# Editing a minibinder against a DUF309 domain-containing protein

The target is a bacterial DUF309 domain-containing protein.

Target sequence: MSDIERFIQAVQNEEFAPAHEMLEHDWLEYKKTYRANDDQTAYKKAKALQGLINGTTALALYKKGKIQSYEKVWSTFLKYEHYLNEITLPQHNYFLQAQKLLHIKNKNITS

Starting binder: MSEEELEESDLTEEQLKYIKEIVRMYSVSIADPDLSDEERLFFVKLFLEYIRDKGYDPAVGFAFLMERLKEVQ

Predicted structure:
Amino acid sequence: MSDIERFIQAVQNEEFAPAHEMLEHDWLEYKKTYRANDDQTAYKKAKALQGLINGTTALALYKKGKIQSYEKVWSTFLKYEHYLNEITLPQHNYFLQAQKLLHIKNKNITS
Amino acid sequence: MSEEELEESDLTEEQLKYIKEIVRMYSVSIADPDLSDEERLFFVKLFLEYIRDKGYDPAVGFAFLMERLKEVQ
């Protein structure tokens, strides 16, 4: 099972804090590629993954009662999620599914 | 990597796991160069408040945060 599939499964199960670890390795690798080569595609991929990581992190903080932290971290997901429309990742449709799932969970949990 | 620092603090394995979870939840935003210094400092403040609210020494929490930031740079 791929890292993005594991991320989706964790978010579906509302295991929000563990979920961020599943994308962290690829996020760091894209950051490294950007820093080494000034690769703008790698920058956008890193930001897209940072967005998803922050989305699940925000929901974890919300469930722990840290509402100010949730608001700020969720705002960074909102800031960076558009990068998913500017690049293509391996199994890209799963990343779009993850984005949609985070919005569904946010609506259901915080409404 | 941070085990040598942990031996000095007498924290249990469960407490270490919990502190590291809190660190990871804030570190991505604190390490983000596209946020302003004010925004990053606000995240540090919120992190330290969370650590203190759970009964841990903020200095211990800050040491774990700094170690994590070295890992993600």

Every structure and every effect on binding described here comes from computational prediction, and none from a laboratory measurement.

## Candidate 1: S29D and Y50E

In which direction do the binder edits S29D and Y50E shift affinity for the target?

Prediction: Upward; affinity is expected to rise over the starting design.

In helix 2, S29 only grazes target N54, whereas D29 hydrogen-bonds to target Q50, N54 and T76, all able to donate to a carboxylate. In helix 3, Y50 rests against target K64, while E50 forms a salt bridge with it and lies against target K66. Elsewhere, binder M25 gains contact with target A17, and binder R24 loses its bridge to target E24.

Both acids find plausible partners, so neither takes sole credit. This candidate becomes the incumbent, the best design so far and the base for further edits.

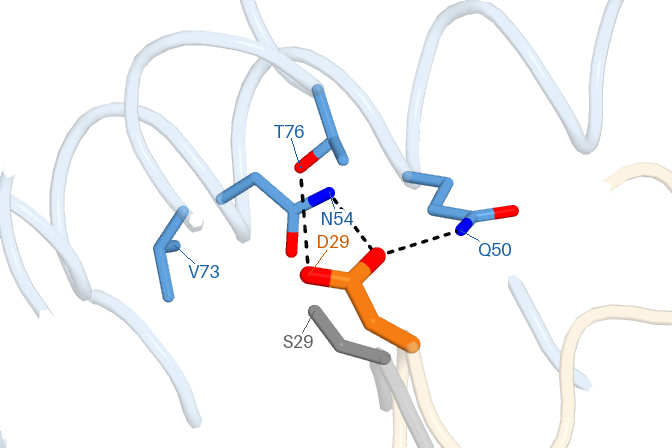
S29D beside target Q50, N54, V73 and T76, with the old side chain gray, the new one orange and target residues blue. Here and below, any dashes link polar atoms that lie close in one sampled model; the text follows the consensus of the predictions, so the two can differ.

## Candidate 2: Y26N

Is Y26N an upgrade over the incumbent for binding?

Prediction: No, it is modelled as a large downgrade.

Y26, in helix 2, lies against target L61 and S69 and hydrogen-bonds to S69. With asparagine there, the binder cannot be placed reliably, leaving no new contacts to inspect. A short amide probably supplies neither the ring's broad surface nor the hydroxyl's reach. Y26 stays.

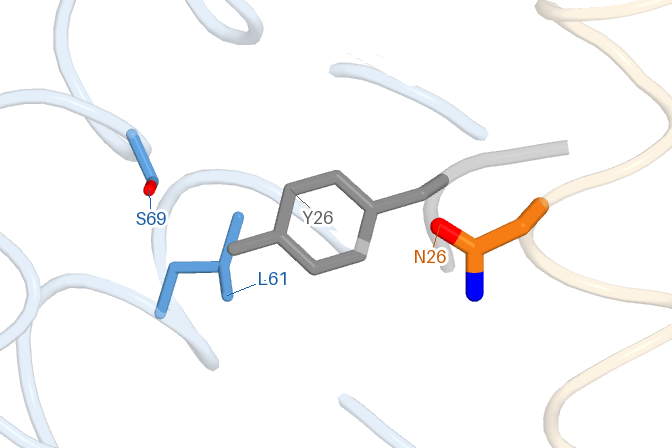
Y26N with target L61 and S69.

## Candidate 3: E21A and D32K

Can you tell whether E21A with D32K improves or worsens binding?

Prediction: The pair worsens predicted binding severely.

Binder E21, in helix 2, hardly reaches target A17. D32, in the following loop, makes a salt bridge to target K47 and hydrogen bonds to target Q50 and Y80. The edited binder has no trustworthy docked position. D32K is the likelier cause, since it would put a positive charge beside K47, but neither edit is tested alone. Both are discarded.

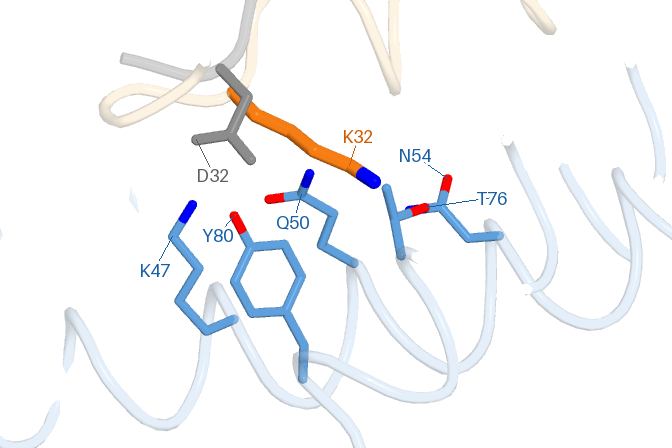
D32K laid onto the earlier design's pose, among target K47, Q50, N54, T76 and Y80.

## Candidate 4: R24N and D29L

Which way do R24N and D29L, both in helix 2, move affinity?

Prediction: Downward; computed affinity drops sharply.

R24 bridges to target E21 in the incumbent, while N24 merely brushes target H20. L29 sits against target N54, T57 and V73, but its side chain cannot make the aspartate's hydrogen bonds. Binder M25 and Y26 also lose contact with target L61, although binder V28 and A31 gain contacts. The new packing apparently fails to replace what is lost, with each edit's share unresolved. Neither is kept.

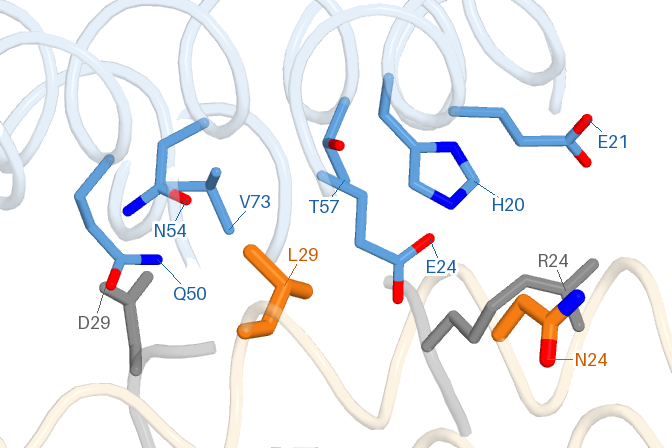
R24N and D29L with target H20, E21, E24, Q50, N54, T57 and V73.

## Candidate 5: E21S

Does E21S make a better binder than the incumbent?

Prediction: Yes, it is a predicted upgrade.

The glutamate in helix 2 only skims target A17. Serine hydrogen-bonds to target H20 and E21, with a backbone hydrogen bond to H20 as well. The pose shifts: binder M25 trades target A17 and L61 for H20, binder Y26 meets target T57, and binder R24 leaves target E21 and leans on E24.

A small, neutral hydroxyl plausibly suits this acidic neighborhood better than another carboxylate. E21S joins S29D and Y50E in the incumbent.

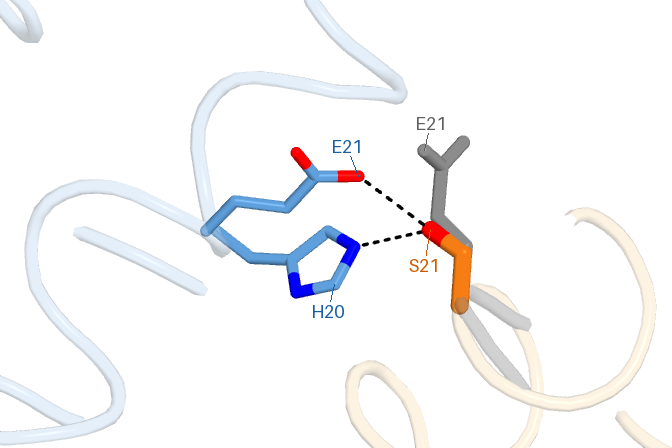
E21S near target H20 and E21, with the unedited binder laid onto the candidate's pose.

## Candidate 6: F43Y

Does F43Y improve or worsen binding to the target?

Prediction: Neither; the modelled effect looks neutral.

F43, in helix 3, rests on target V73. Tyrosine preserves that contact and adds hydrogen bonds to target N54 and T76. A hydroxyl entering an interface gives up bonds to water, which may cancel the gain. The incumbent keeps F43.

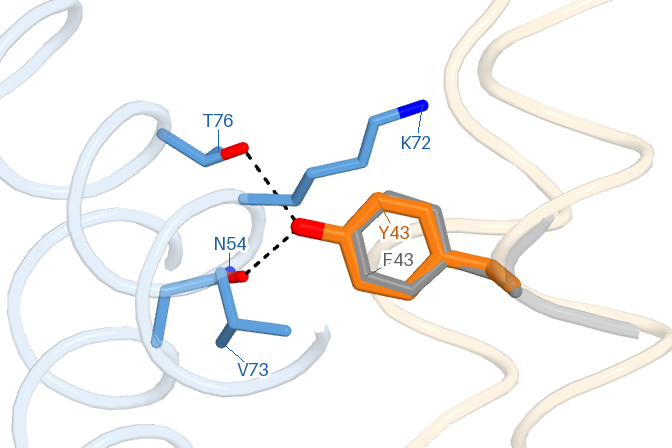
F43Y with target N54, K72, V73 and T76.

## Candidate 7: M25V

In which direction does M25V shift affinity?

Prediction: Neither direction; predicted affinity is about the same.

M25, in helix 2, touches target H20 and T57. The shorter valine keeps H20, loses T57 and makes a backbone hydrogen bond to target E24, while binder E50 gains a bridge to target K66. These changes may offset one another. M25 stays.

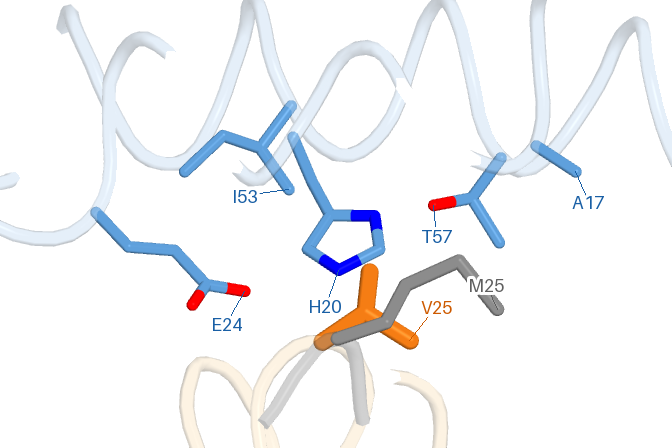
M25V among target A17, H20, E24, I53 and T57.

## Candidate 8: A31S

Is A31S an upgrade for binding?

Prediction: No, it is computed to be a sideways move.

A31, at the end of helix 2, has a backbone hydrogen bond with target K31. Serine makes the same bond, and its hydroxyl finds no additional partner, which probably explains why so little changes. The edit is not carried forward.

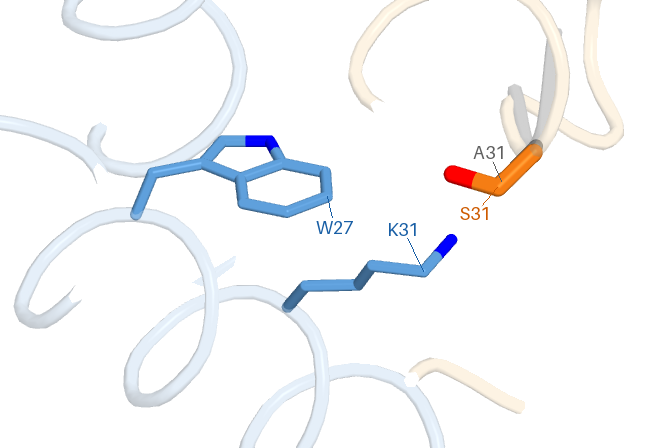
A31S beside target W27 and K31.

## Candidate 9: S21D

Can you tell whether S21D strengthens or weakens binding?

Prediction: It is expected to weaken binding.

Aspartate forfeits the hydrogen bonds that this helix 2 serine makes to target H20 and E21, and brings a negative charge close to E21. Binder Y26 and F42 lose packing, though binder R24 and M25 gain contacts. Lost bonds and repulsion are a reasonable explanation, consistent with serine also outperforming glutamate here. S21 stays.

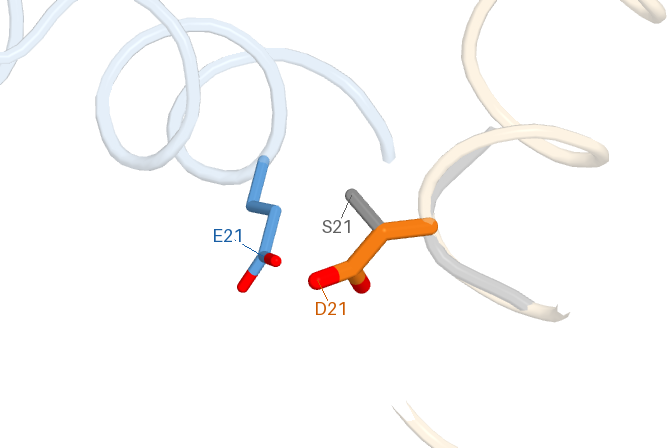
S21D near target E21, with the unedited binder laid onto the candidate's pose.

## Candidate 10: V28I and K54R

Which way does affinity go with V28I and K54R?

Prediction: Neither way; modelled affinity is essentially unchanged.

V28, in helix 2, nestles against target W27 and Q50, and the larger isoleucine also reaches target I53. Position 54, in helix 3, has no lasting target contact as lysine or arginine. Gains elsewhere come with losses, including binder L46's contact with target S69, so the changes may balance. Neither edit is retained.

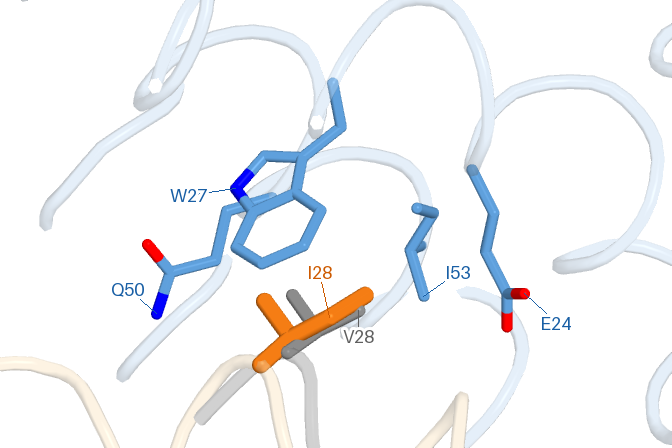
V28I with target E24, W27, Q50 and I53.

## Candidate 11: A31M

Is A31M a step up from the incumbent?

Prediction: No, it is a predicted step down in binding.

Alanine's backbone hydrogen bond with target K31 disappears, and methionine makes only glancing contact there. Binder D34 gains packing against target Y43 and K47, evidently too little to compensate. Since serine preserves the bond and is tolerated, the end of helix 2 seems to need a small residue. A31 stays.

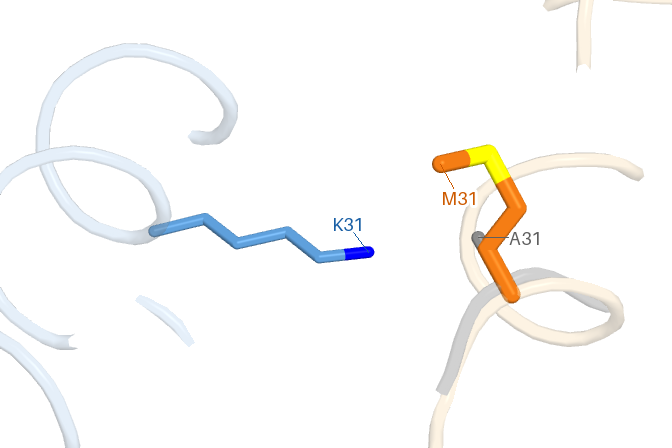
A31M beside target K31.

## Candidate 12: E49S

Does E49S help or hurt binding?

Prediction: Neither; computed binding holds about level.

E49, in helix 3, forms a salt bridge with target K66, which serine scarcely reaches. The neighboring binder E50 then picks up a bridge to that same lysine, suggesting that one acid can cover for another. The incumbent keeps E49.

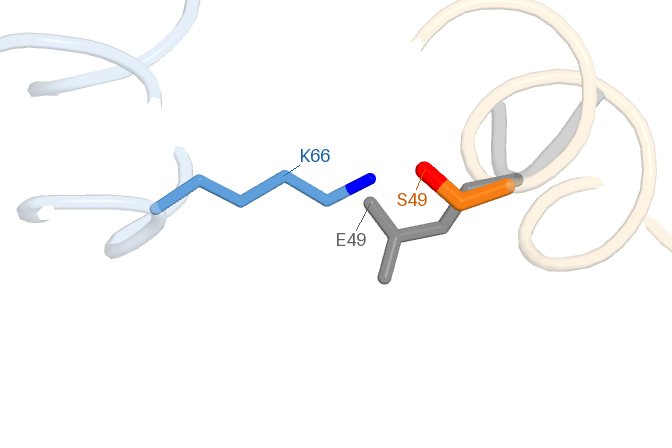
E49S beside target K66.

## Candidate 13: F43Y and V44T

In which direction do F43Y and V44T, both in helix 3, shift affinity?

Prediction: Neither direction; affinity is expected to stay about the same.

Y43 again keeps phenylalanine's contact with target V73 and adds hydrogen bonds to target N54 and T76. Position 44 has no consistent target partner as valine or as the similarly shaped threonine. The outcome matches F43Y alone, so V44T appears to matter little. Both are set aside.

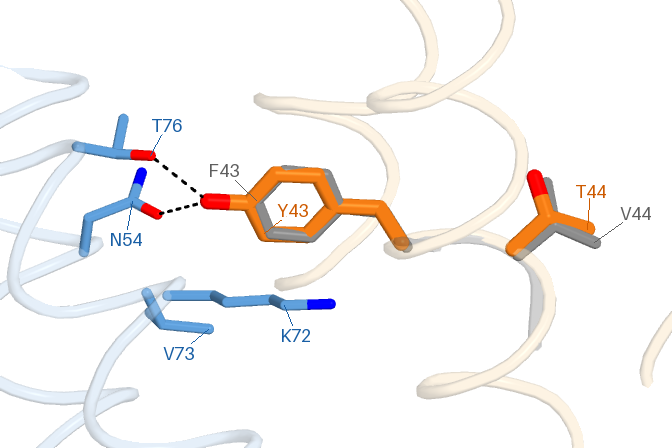
F43Y and V44T with target N54, K72, V73 and T76.

## Candidate 14: V28I

Is V28I by itself an upgrade for binding?

Prediction: No, it is modelled as a sideways move.

Isoleucine again adds target I53 to valine's contacts with W27 and Q50. Binder D34 gains packing, but binder R24 and M25 lose theirs against target E24 and T57 respectively. The extra methyl group seems to redistribute contacts without a net benefit. V28 stays.

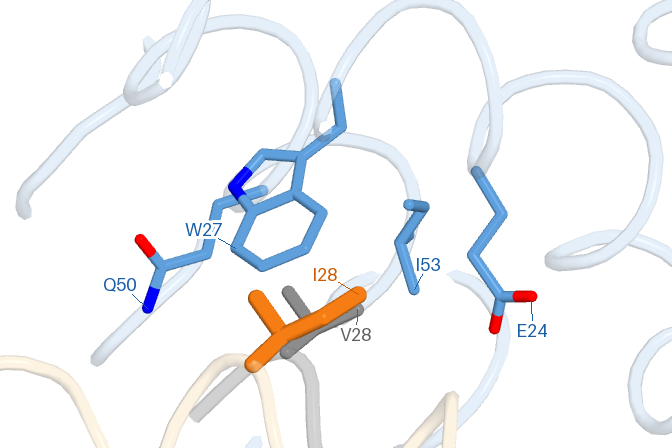
V28I among target E24, W27, Q50 and I53.

## Candidate 15: M25T

Can you tell whether M25T improves or worsens binding?

Prediction: Neither; its predicted effect is neutral.

Threonine keeps methionine's contacts with target H20 and T57 and adds a hydrogen bond to H20. Binder S21 loses its bond to target E21, while binder E50 gains a bridge to target K66. Together with M25V, this suggests that this helix 2 site accepts shorter, branched side chains. M25 remains.

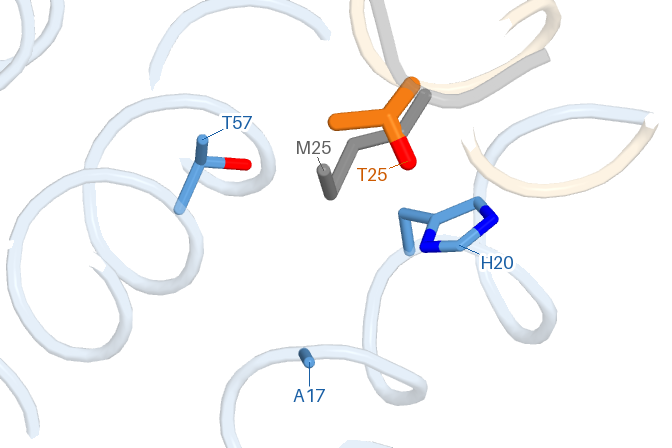
M25T with target A17, H20 and T57.

## Candidate 16: D34E

Which way does D34E move affinity?

Prediction: Neither way; computed affinity is about unchanged.

The loop residue D34 hydrogen-bonds to target Y43 and forms a salt bridge with target K47. Glutamate does both and also leans against Y43. The shared carboxylate probably matters more than side-chain length. The incumbent keeps D34.

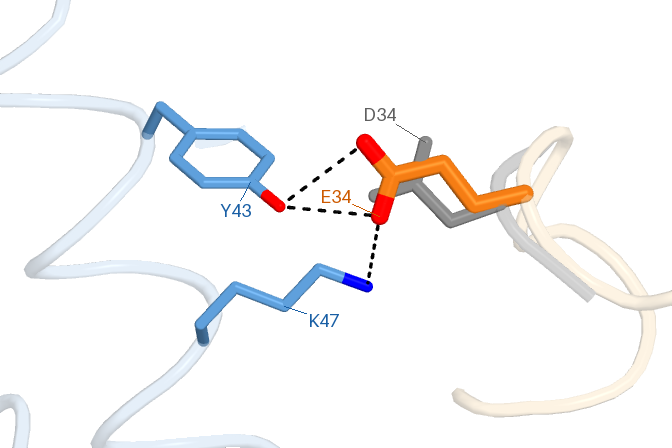
D34E beside target Y43 and K47.

## Candidate 17: R68Y

Is R68Y an upgrade over the incumbent?

Prediction: No, predicted binding is much the same.

R68, in helix 4, forms a salt bridge with target E24. Tyrosine gives this up and only brushes target W27 and L28. Binder V72 gains a backbone hydrogen bond with target K31, while binder S21 and M25 lose some contact. The contacts do not clearly explain why these losses cost so little. R68 stays.

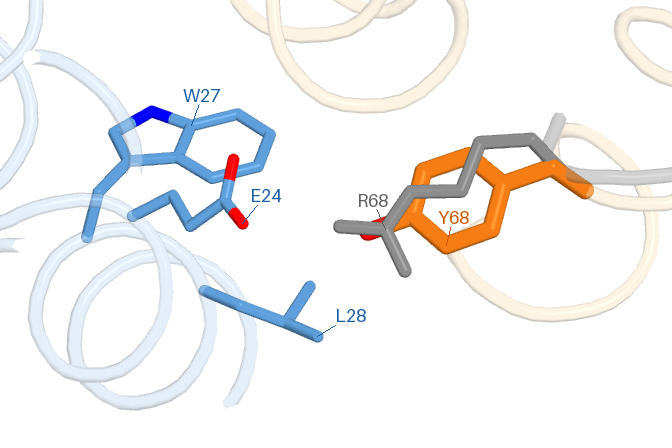
R68Y with target E24, W27 and L28.

## The final design

The best design overall is candidate 5, carrying E21S, S29D and Y50E. It is predicted to bind better than the start, and its interface is modelled with confidence.

Final binder: MSEEELEESDLTEEQLKYIKSIVRMYSVDIADPDLSDEERLFFVKLFLEEIRDKGYDPAVGFAFLMERLKEVQ

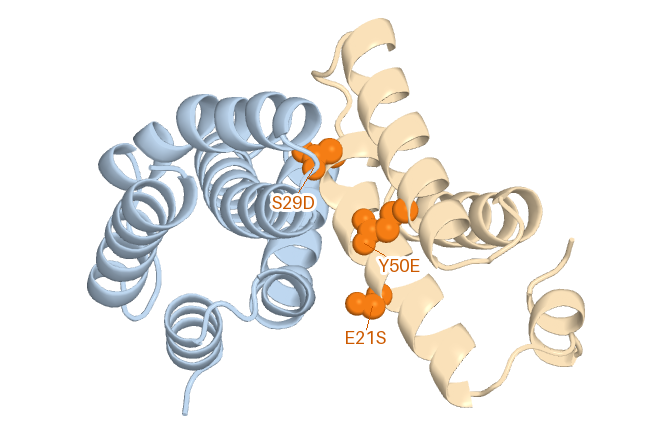
The whole final complex, with the target pale blue, the binder pale orange and the side chains changed by E21S, S29D and Y50E as orange spheres.

## What this target wants from a binder

Along binder helix 2, the predictions favor a small hydroxyl at 21 for target H20 and E21, tyrosine at 26 against target T57, and a small residue at 31 beside target K31. Valine or isoleucine at 28 covers target W27, while 25 accepts methionine, valine or threonine. Binder R24 pairs with target E24.

The favored design also presents acids to the target's polar and basic patches: D29 to Q50 and N54, D32 and D34 to K47, and E49, E50 and D53 to the K64 and K66 pair. The evidence at binder positions 24, 29, 32 and 50 comes only from paired edits. Binder F42, F43 and L46 provide nonpolar packing around target L61, S69 and V73.

The predictions argue against an acid at 21, asparagine at 26 and methionine's bulk at 31, and more tentatively against losing the native charge at 24 or 32 or the acid at 29. Extra contacts alone, as with F43Y or V28I, are not enough to raise predicted affinity.